Substitutions in a minibinder designed against a thioesterase domain-containing protein

The target was a thioesterase domain-containing protein with the sequence: MAGDWSLQPGNVPWGNRLGLELVSVGGGLSSLRLGWRQELADEEETLATGVLTSLIDQACGVAVMSRLGRRLAISTLNLKVDHLRSAEARCSATAWAHCYDAIEHRAFVRTEVWDTDPSRLIATSQGVFSINRAVGR

The starting minibinder had the sequence: SNGLFAYYQRVGDTLHVKLIYKGEFYELDVDVSSLDPEEDEEKLEAFEDRIYDKALEMLEKDEDPEALSKTISPN

The predicted pose of the binder on its target:
């Protein structure tokens, strides 16, 4: 039963690189992919829910950055994730995020997550982020 | 323009840094326990800027900026 605590998003210092791959970024959009690895999977060999939540949170941050500027300090205020279905065993996951608005000190992001086919989503989310500092250049 | 993008997220005593350079994604965590979250905002901003500058310097030399997690500190 050891190990699950290190994968929880937001409440655990991330001392280890998740191995995220940048698929695309720009114009308030981002897409990140997380390769399947056994240490990120549950006992059914599917990527753990907490790992997917971490993928989502980071895709959101990149999307906000791509909208607001080159150097960005943010905090997650709210992130609501709807887990629609389990990922397939041993499959990587891809997140797509869209920072669709930024008002005063808040950025608003939505995401979609899939494993093999973007038309078959495994999760969606809606997030609100505090913009602590943004330097656009 | 230098092509480096960075974002920072402080969670407790750890500053999570994400870098994007020429399509590559880099992640590092840096200890910021020496900085008070309420009183040292300017020091944190200066530290973030220093991370950016050092990471860019390393990336322009084809070095891995994730190594900064072991060597860089707010002081």
């Amino acid at each position: 039963m050891a190990g699950d605590w290190s994968l929880q998003p937001g409440n655990v210092p991330w001392g280890n690189r998740l191995g995220l791959e940048l698929v695309s970024v720009g114009g308030g959009l981002s897409s990140l992919r997380l390769g399947w690895r056994q240490e990120l999977a549950d006992e059914e060999e599917t990527l753990a829910t907490g790992v997917l939540t971490s993928l989502i949170d980071q895709a959101c941050g990149v999307a906000v950055m791509s909208r607001l500027g080159r150097r960005l300090a943010i905090s997650t205020l709210n992130l609501k994730v709807d887990h629609l279905r389990s990922a397939e065993a041993r499959c990587s996951a891809t997140a797509w995020a869209h920072c669709y608005d930024a008002i005063e000190h808040r950025a608003f992001v939505r995401t979609e997550v899939w494993d093999t086919d973007p038309s078959r989503l495994i999760a969606t989310s809606q997030g609100v982020f505090s913009i602590n500092r943004a330097v656009g250049r | 323009s230098n092509g480096l993008f960075a974002y920072y997220q402080r969670v407790g005593d750890t500053l999570h840094v994400k870098l994007i350079y020429k399509g590559e994604f880099y992640e590092l965590d840096v200890d910021v326990s020496s900085l008070d979250p309420e009183e040292d905002e300017e020091k944190l901003e200066a530290f973030e800027d220093r991370i950016y500058d050092k990471a860019l310097e390393m990336l322009e030399k084809d070095e891995d900026p994730e190594a900064l997690s072991k060597t860089i500190s707010p002081n």

All structures and outcomes described here were computed, and none was measured.

The first variant, F5M, greatly improved predicted binding. In the binder's first strand, phenylalanine had rested against target M65 and R70. Methionine kept both contacts and also reached target V25, while binder E27 gained contact with target L20. The flexible side chain may have fitted this largely nonpolar patch better than a rigid ring. F5M became the running best.

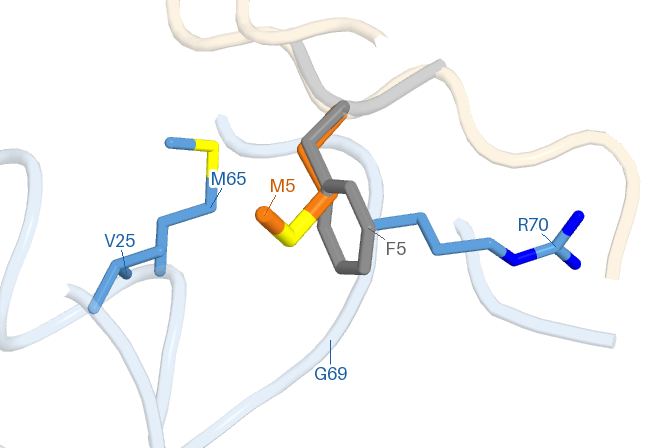
Binder F5M beside target V25, M65 and R70, with the old side chain in gray, the new one in orange and target residues in blue. Throughout, dashed lines are the polar contacts of just the one model drawn; some don't hold up in repeat predictions, and the text doesn't count them.

With Y7M+F25L, the modelled interaction grew stronger, and both substitutions were carried forward. In the first strand, M7 retained the tyrosine's contacts with target G61, M65 and I74, but gave up V62, L72 and a hydrogen bond to the Q58 backbone. In the third strand, L25 touched only target L20, whereas phenylalanine had also reached L22 and V62. Binder E27 lost a hydrogen bond to the target L18 backbone. These losses did not explain the gain, and neither substitution could be credited alone.

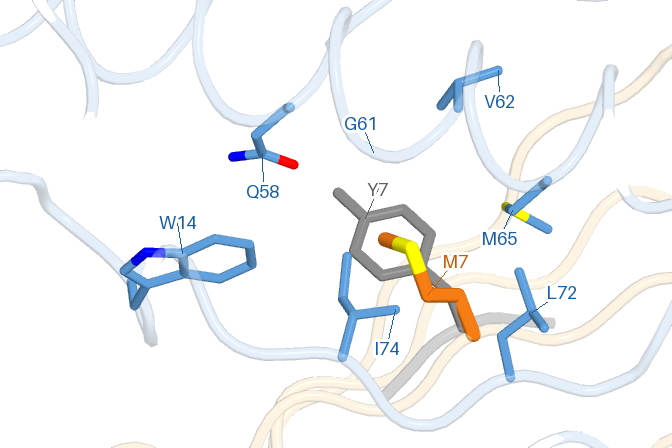
Binder Y7M among target Q58, G61, V62, M65, L72 and I74.

Q9K made the design far less likely to bind, by the model. Binder Q9, in the first strand, had touched target I74 and hydrogen-bonded to T76, but the variant could not be placed reliably on the target. Added positive charge may have been unfavorable in this background, which carried K18 on the neighboring binder strand.

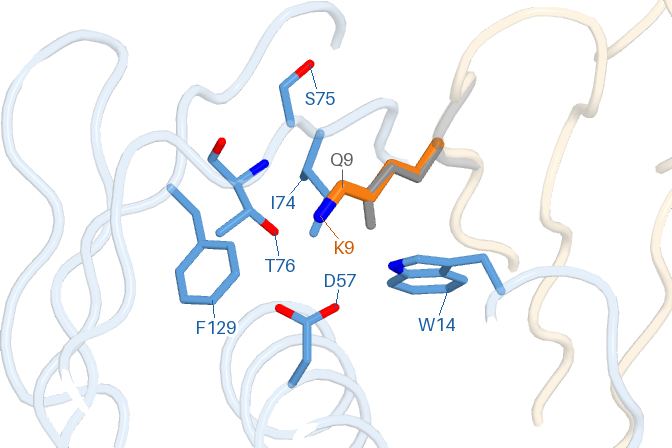
Binder Q9K overlaid on the earlier design's pose, near target D57, I74 and T76.

The modelled interface deteriorated sharply with Y8I+Y52Q. Binder Y8 had paired its backbone with target L72 and I74 and lain against A73, while binder Y52, in the first helix, had leaned on target R71. No dependable arrangement emerged for the variant. The aromatic rings may have supported the strand pairing, although the two effects were not separated.

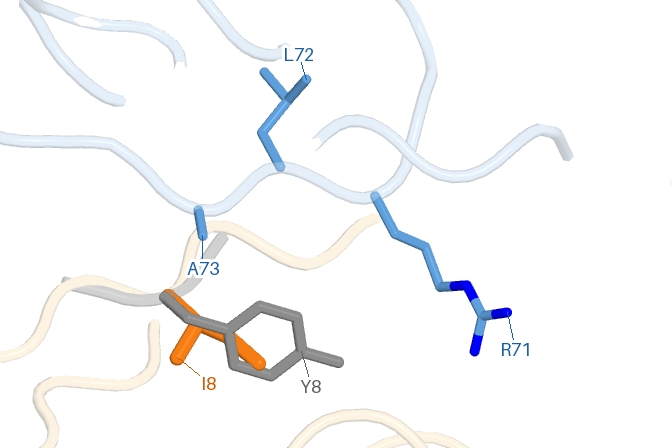
Binder Y8I superimposed on the earlier design's pose, with target R71, L72 and A73.

D49Y greatly reduced predicted binding. The aspartate, in the binder's first helix, had formed salt bridges with target R71 and R133, and its replacement left the binder's position uncertain. A bulky, uncharged ring probably suited the space beside these arginines poorly.

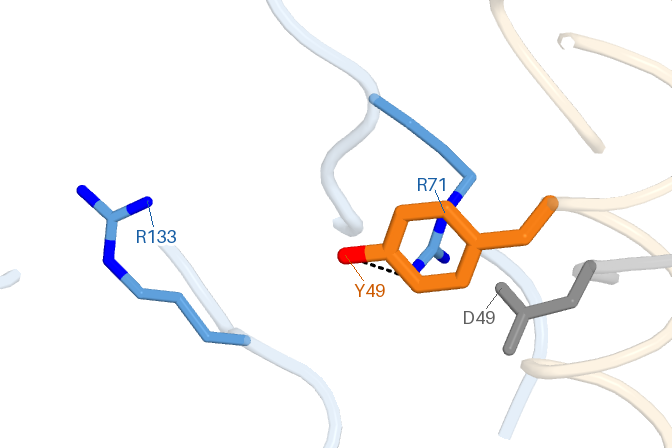
Binder D49Y next to target R71 and R133.

For A6G+D29S, the modelled interaction was much weaker. Binder A6 had made a backbone hydrogen bond with target L72, and binder D29, in the third strand, had touched target G15 and hydrogen-bonded to the N16 backbone. The variant had no well-defined placement. Glycine may have loosened the first strand, but a contribution from D29S could not be excluded.

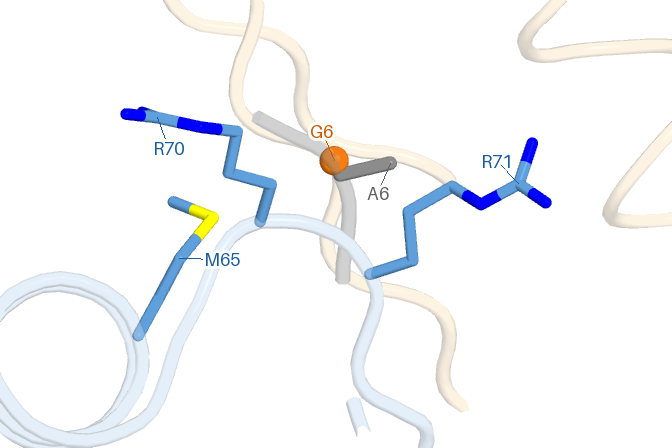
Binder A6G with target M65, R70 and R71.

Predicted binding fell steeply with Q9W. The glutamine that had engaged target I74 and T76 was gone, and the resulting complex was too uncertain to assign new contacts. Tryptophan was probably too large for this partly polar site.

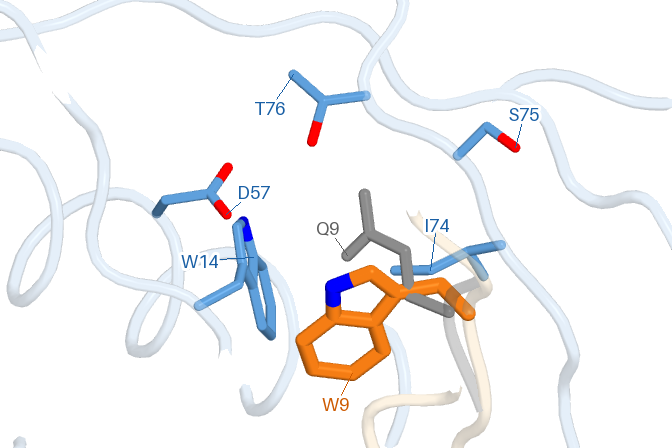
Binder Q9W laid over the earlier design's pose, near target W14, D57, I74 and T76.

M7D weakened the modelled interaction severely. Aspartate still touched target M65 and I74 but no longer reached G61. Binder Q9 lost its hydrogen bond to target T76, although binder I20 gained contact with target V62. The likely cost was burying a charge on a nonpolar surface that had accommodated both tyrosine and methionine.

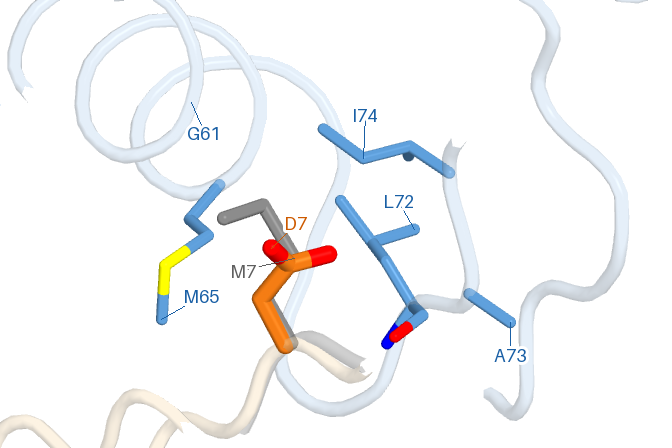
Binder M7D against target G61, M65 and I74.

By the model, I20L+L25F was much less likely to bind. In the binder's second strand, leucine kept the isoleucine's contact with target L22 but lost M65. The restored binder F25 touched target L20, L22, L32, Q58 and V62 and made a backbone hydrogen bond to R17. The binder shifted, its K18 gaining a salt bridge with target D57 and its Q9 losing the hydrogen bond to target T76. The shift may have outweighed the ring's wider contacts, though neither substitution was tested alone.

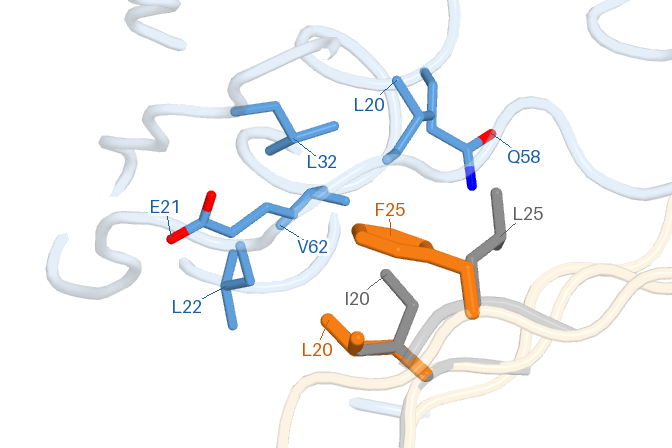
Binder I20L+L25F near target L20, L22, L32, Q58 and V62, with the old binder overlaid on the new pose.

K18I improved predicted binding and was incorporated into the running best. In the second strand, lysine had touched and hydrogen-bonded to target Q58, and isoleucine kept the contact without the bond. Binder Q9 gained hydrogen bonds to target D57 and the T76 backbone, and binder L25 reached target L22. A compact nonpolar residue that favors strands may have been easier to bury here than a charged one.

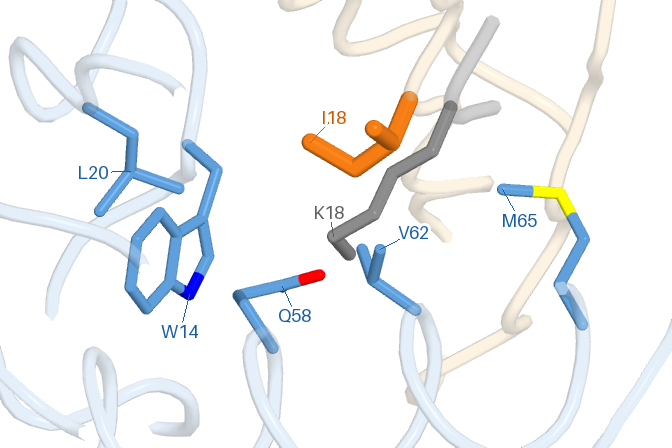
Binder K18I with target L20, Q58, V62 and M65.

D29E left predicted binding essentially unchanged and was not retained. Aspartate had only grazed target G15 and N16 in the running best, and glutamate brushed N16, while binder E66 gained contact with target R17. The length of this peripheral acidic side chain appeared to matter little.

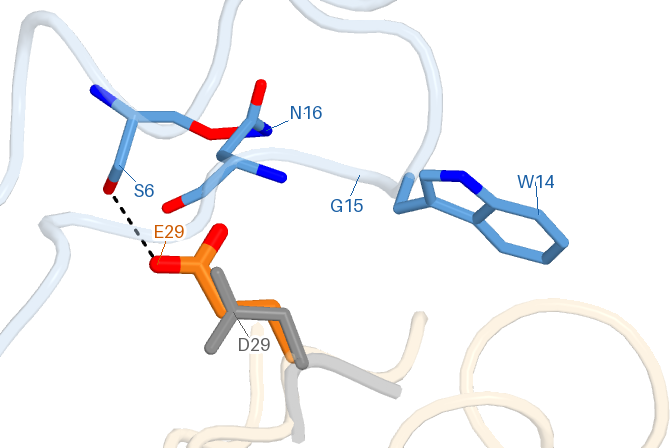
Binder D29E near target G15 and N16.

The modelled interaction was about as strong with Q9K+T14I as without it, and the running best stood. Binder K9 kept contact with target I74 and a hydrogen bond to T76, and engaged D57 through a salt bridge and a hydrogen bond to its backbone. In the second strand, I14 skimmed target P9, where threonine had made no consistent contact. Binder M5 and E66 picked up target V25 and R17, respectively. Lysine may have been tolerated this time because K18I had removed a nearby positive charge, but T14I could also have contributed.

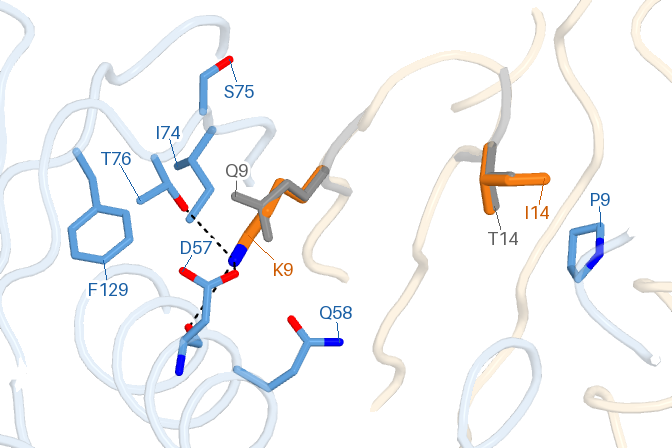
Binder Q9K+T14I with target P9, D57, I74 and T76.

D49Q+Y52W had little effect on predicted binding and was set aside. Binder Q49 replaced the salt bridges to target R71 and R133 with a hydrogen bond to R71. Binder W52 extended the tyrosine's contact with target R71 to include R70, and binder E66 gained contact with target R17. The salt bridges were thus dispensable in this combination, perhaps because glutamine remained polar or because the larger ring compensated.

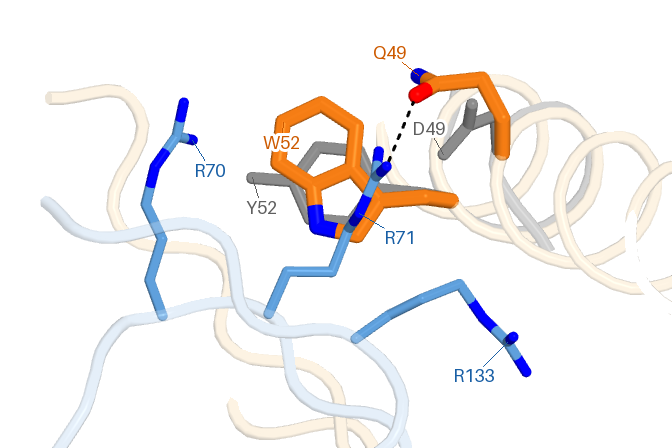
Binder D49Q+Y52W beside target R70, R71 and R133.

With Q9G, the modelled interface held roughly steady, and the running best kept its glutamine. Glycine lost the hydrogen bonds to target D57 and T76 and scarcely reached I74, while binder I20 gained contact with target V62. Those bonds apparently added little net benefit, suggesting that the earlier losses at this position arose from the side chains introduced.

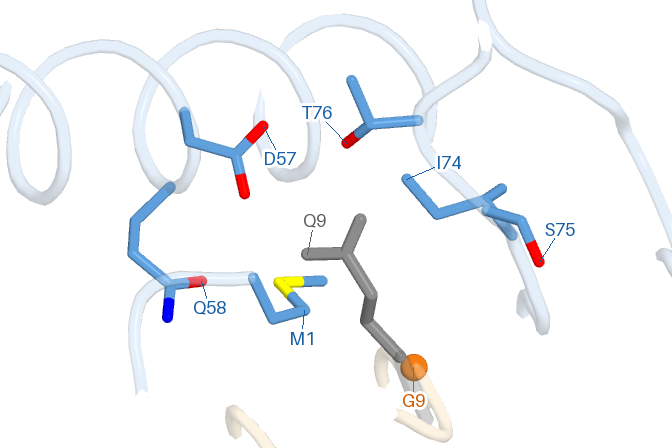
Binder Q9G near target D57, I74 and T76.

H16Y was about as likely to bind as the running best, by the model, and was not adopted. The second-strand histidine had made glancing contact with target Q58, and tyrosine made equally slight contact with target G15. Binder M5 gained contact with target V25. Neither ring seemed to contribute much.

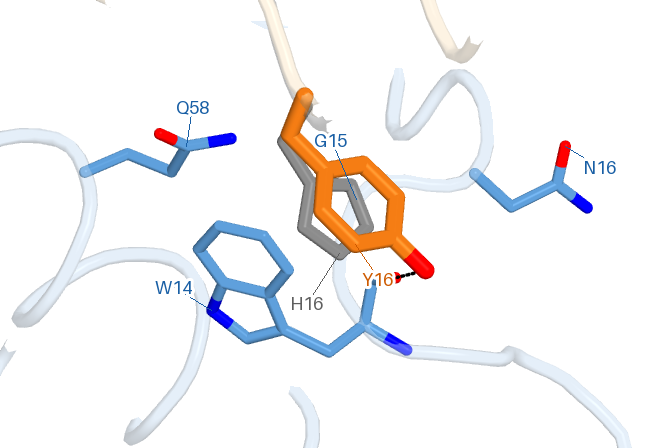
Binder H16Y with target W14, G15, N16 and Q58.

Q9I reduced predicted binding. Isoleucine stayed against target I74 but could not reproduce the hydrogen bonds to D57 and T76. Since glycine had shed the same bonds without penalty, the likelier cause was a branched nonpolar group crowding these polar target residues or shielding them from water.

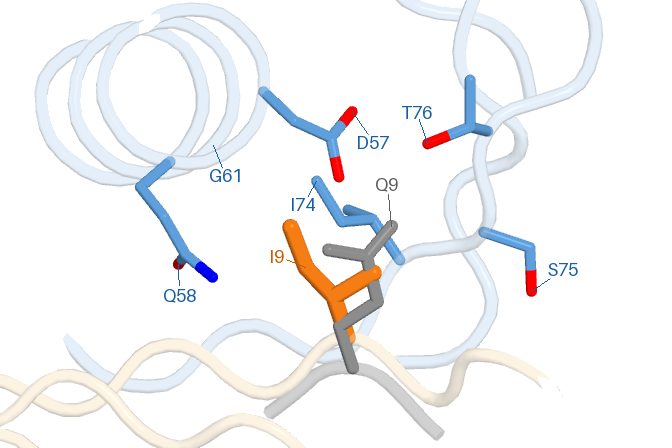
Binder Q9I beside target D57, I74 and T76.

The modelled interaction became weaker with A6Q. Glutamine preserved the backbone hydrogen bonds with target R70 and L72 and added contact with R71, but binder D49 lost its salt bridge to target R133. The longer side chain may have disturbed the arrangement of the neighboring arginines.

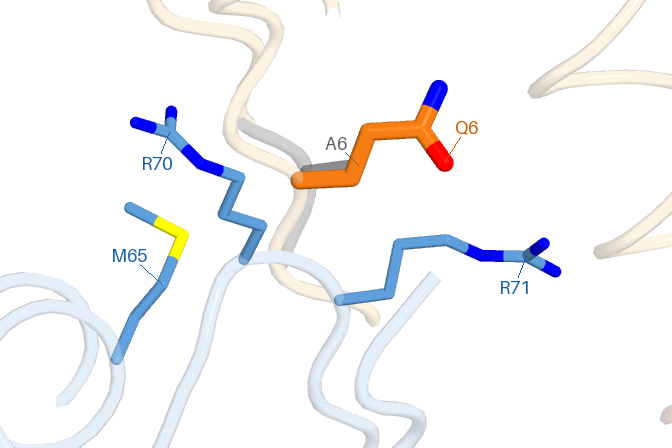
Binder A6Q next to target M65, R70 and R71.

N2Y made no appreciable difference to predicted binding and was not kept. The asparagine, in a binder loop, had lightly touched target R70, and tyrosine found no lasting contact, consistent with a position at the fringe of the interface.

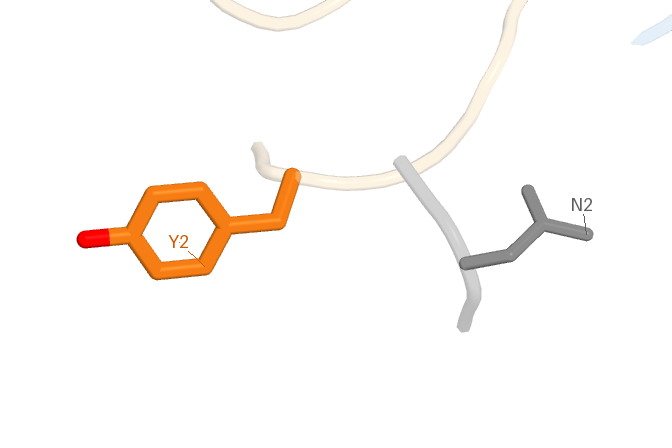
Binder N2Y with the old binder overlaid on the new pose and no target residue close enough to be drawn.

The best design overall was F5M+Y7M+K18I+F25L, which had a confidently modelled interface and greatly improved predicted binding relative to the start. Its sequence was: SNGLMAMYQRVGDTLHVILIYKGELYELDVDVSSLDPEEDEEKLEAFEDRIYDKALEMLEKDEDPEALSKTISPN

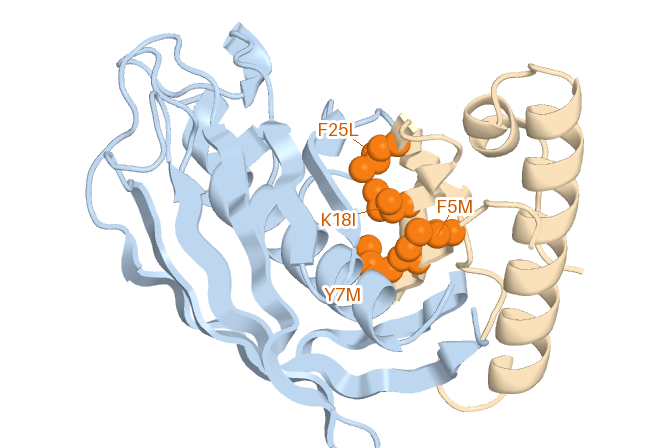
The final complex, with the target in pale blue, the binder in pale orange and side chains that differ from the start as orange spheres.

Taken together, the predictions favored a binder whose first strand paired with the backbone of target R70, L72 and I74 through A6 and Y8. Beside this pairing they favored nonpolar side chains of moderate size: methionine at binder position 5 against target M65, isoleucine at 18 against target Q58 and, as a pair, methionine at 7 and leucine at 25 against target G61, M65, I74, L20, L22 and L32. Binder I20 spanned target L22 and M65. Around this core, binder E27 and E66 formed salt bridges with target R17, and binder E48, D49 and Y52 engaged the target's R71 and R133 patch, where a polar residue at 49 with an aromatic at 52 was suitable. Binder position 9 accepted glutamine or glycine, and lysine only in the variant that also carried T14I and K18I.

The predictions disfavored aspartate at binder position 7, tryptophan or isoleucine at 9, glutamine at 6 and tyrosine at 49, as well as the combinations Y8I+Y52Q, A6G+D29S and I20L+L25F. The peripheral substitutions N2Y, H16Y and D29E offered no predicted gain.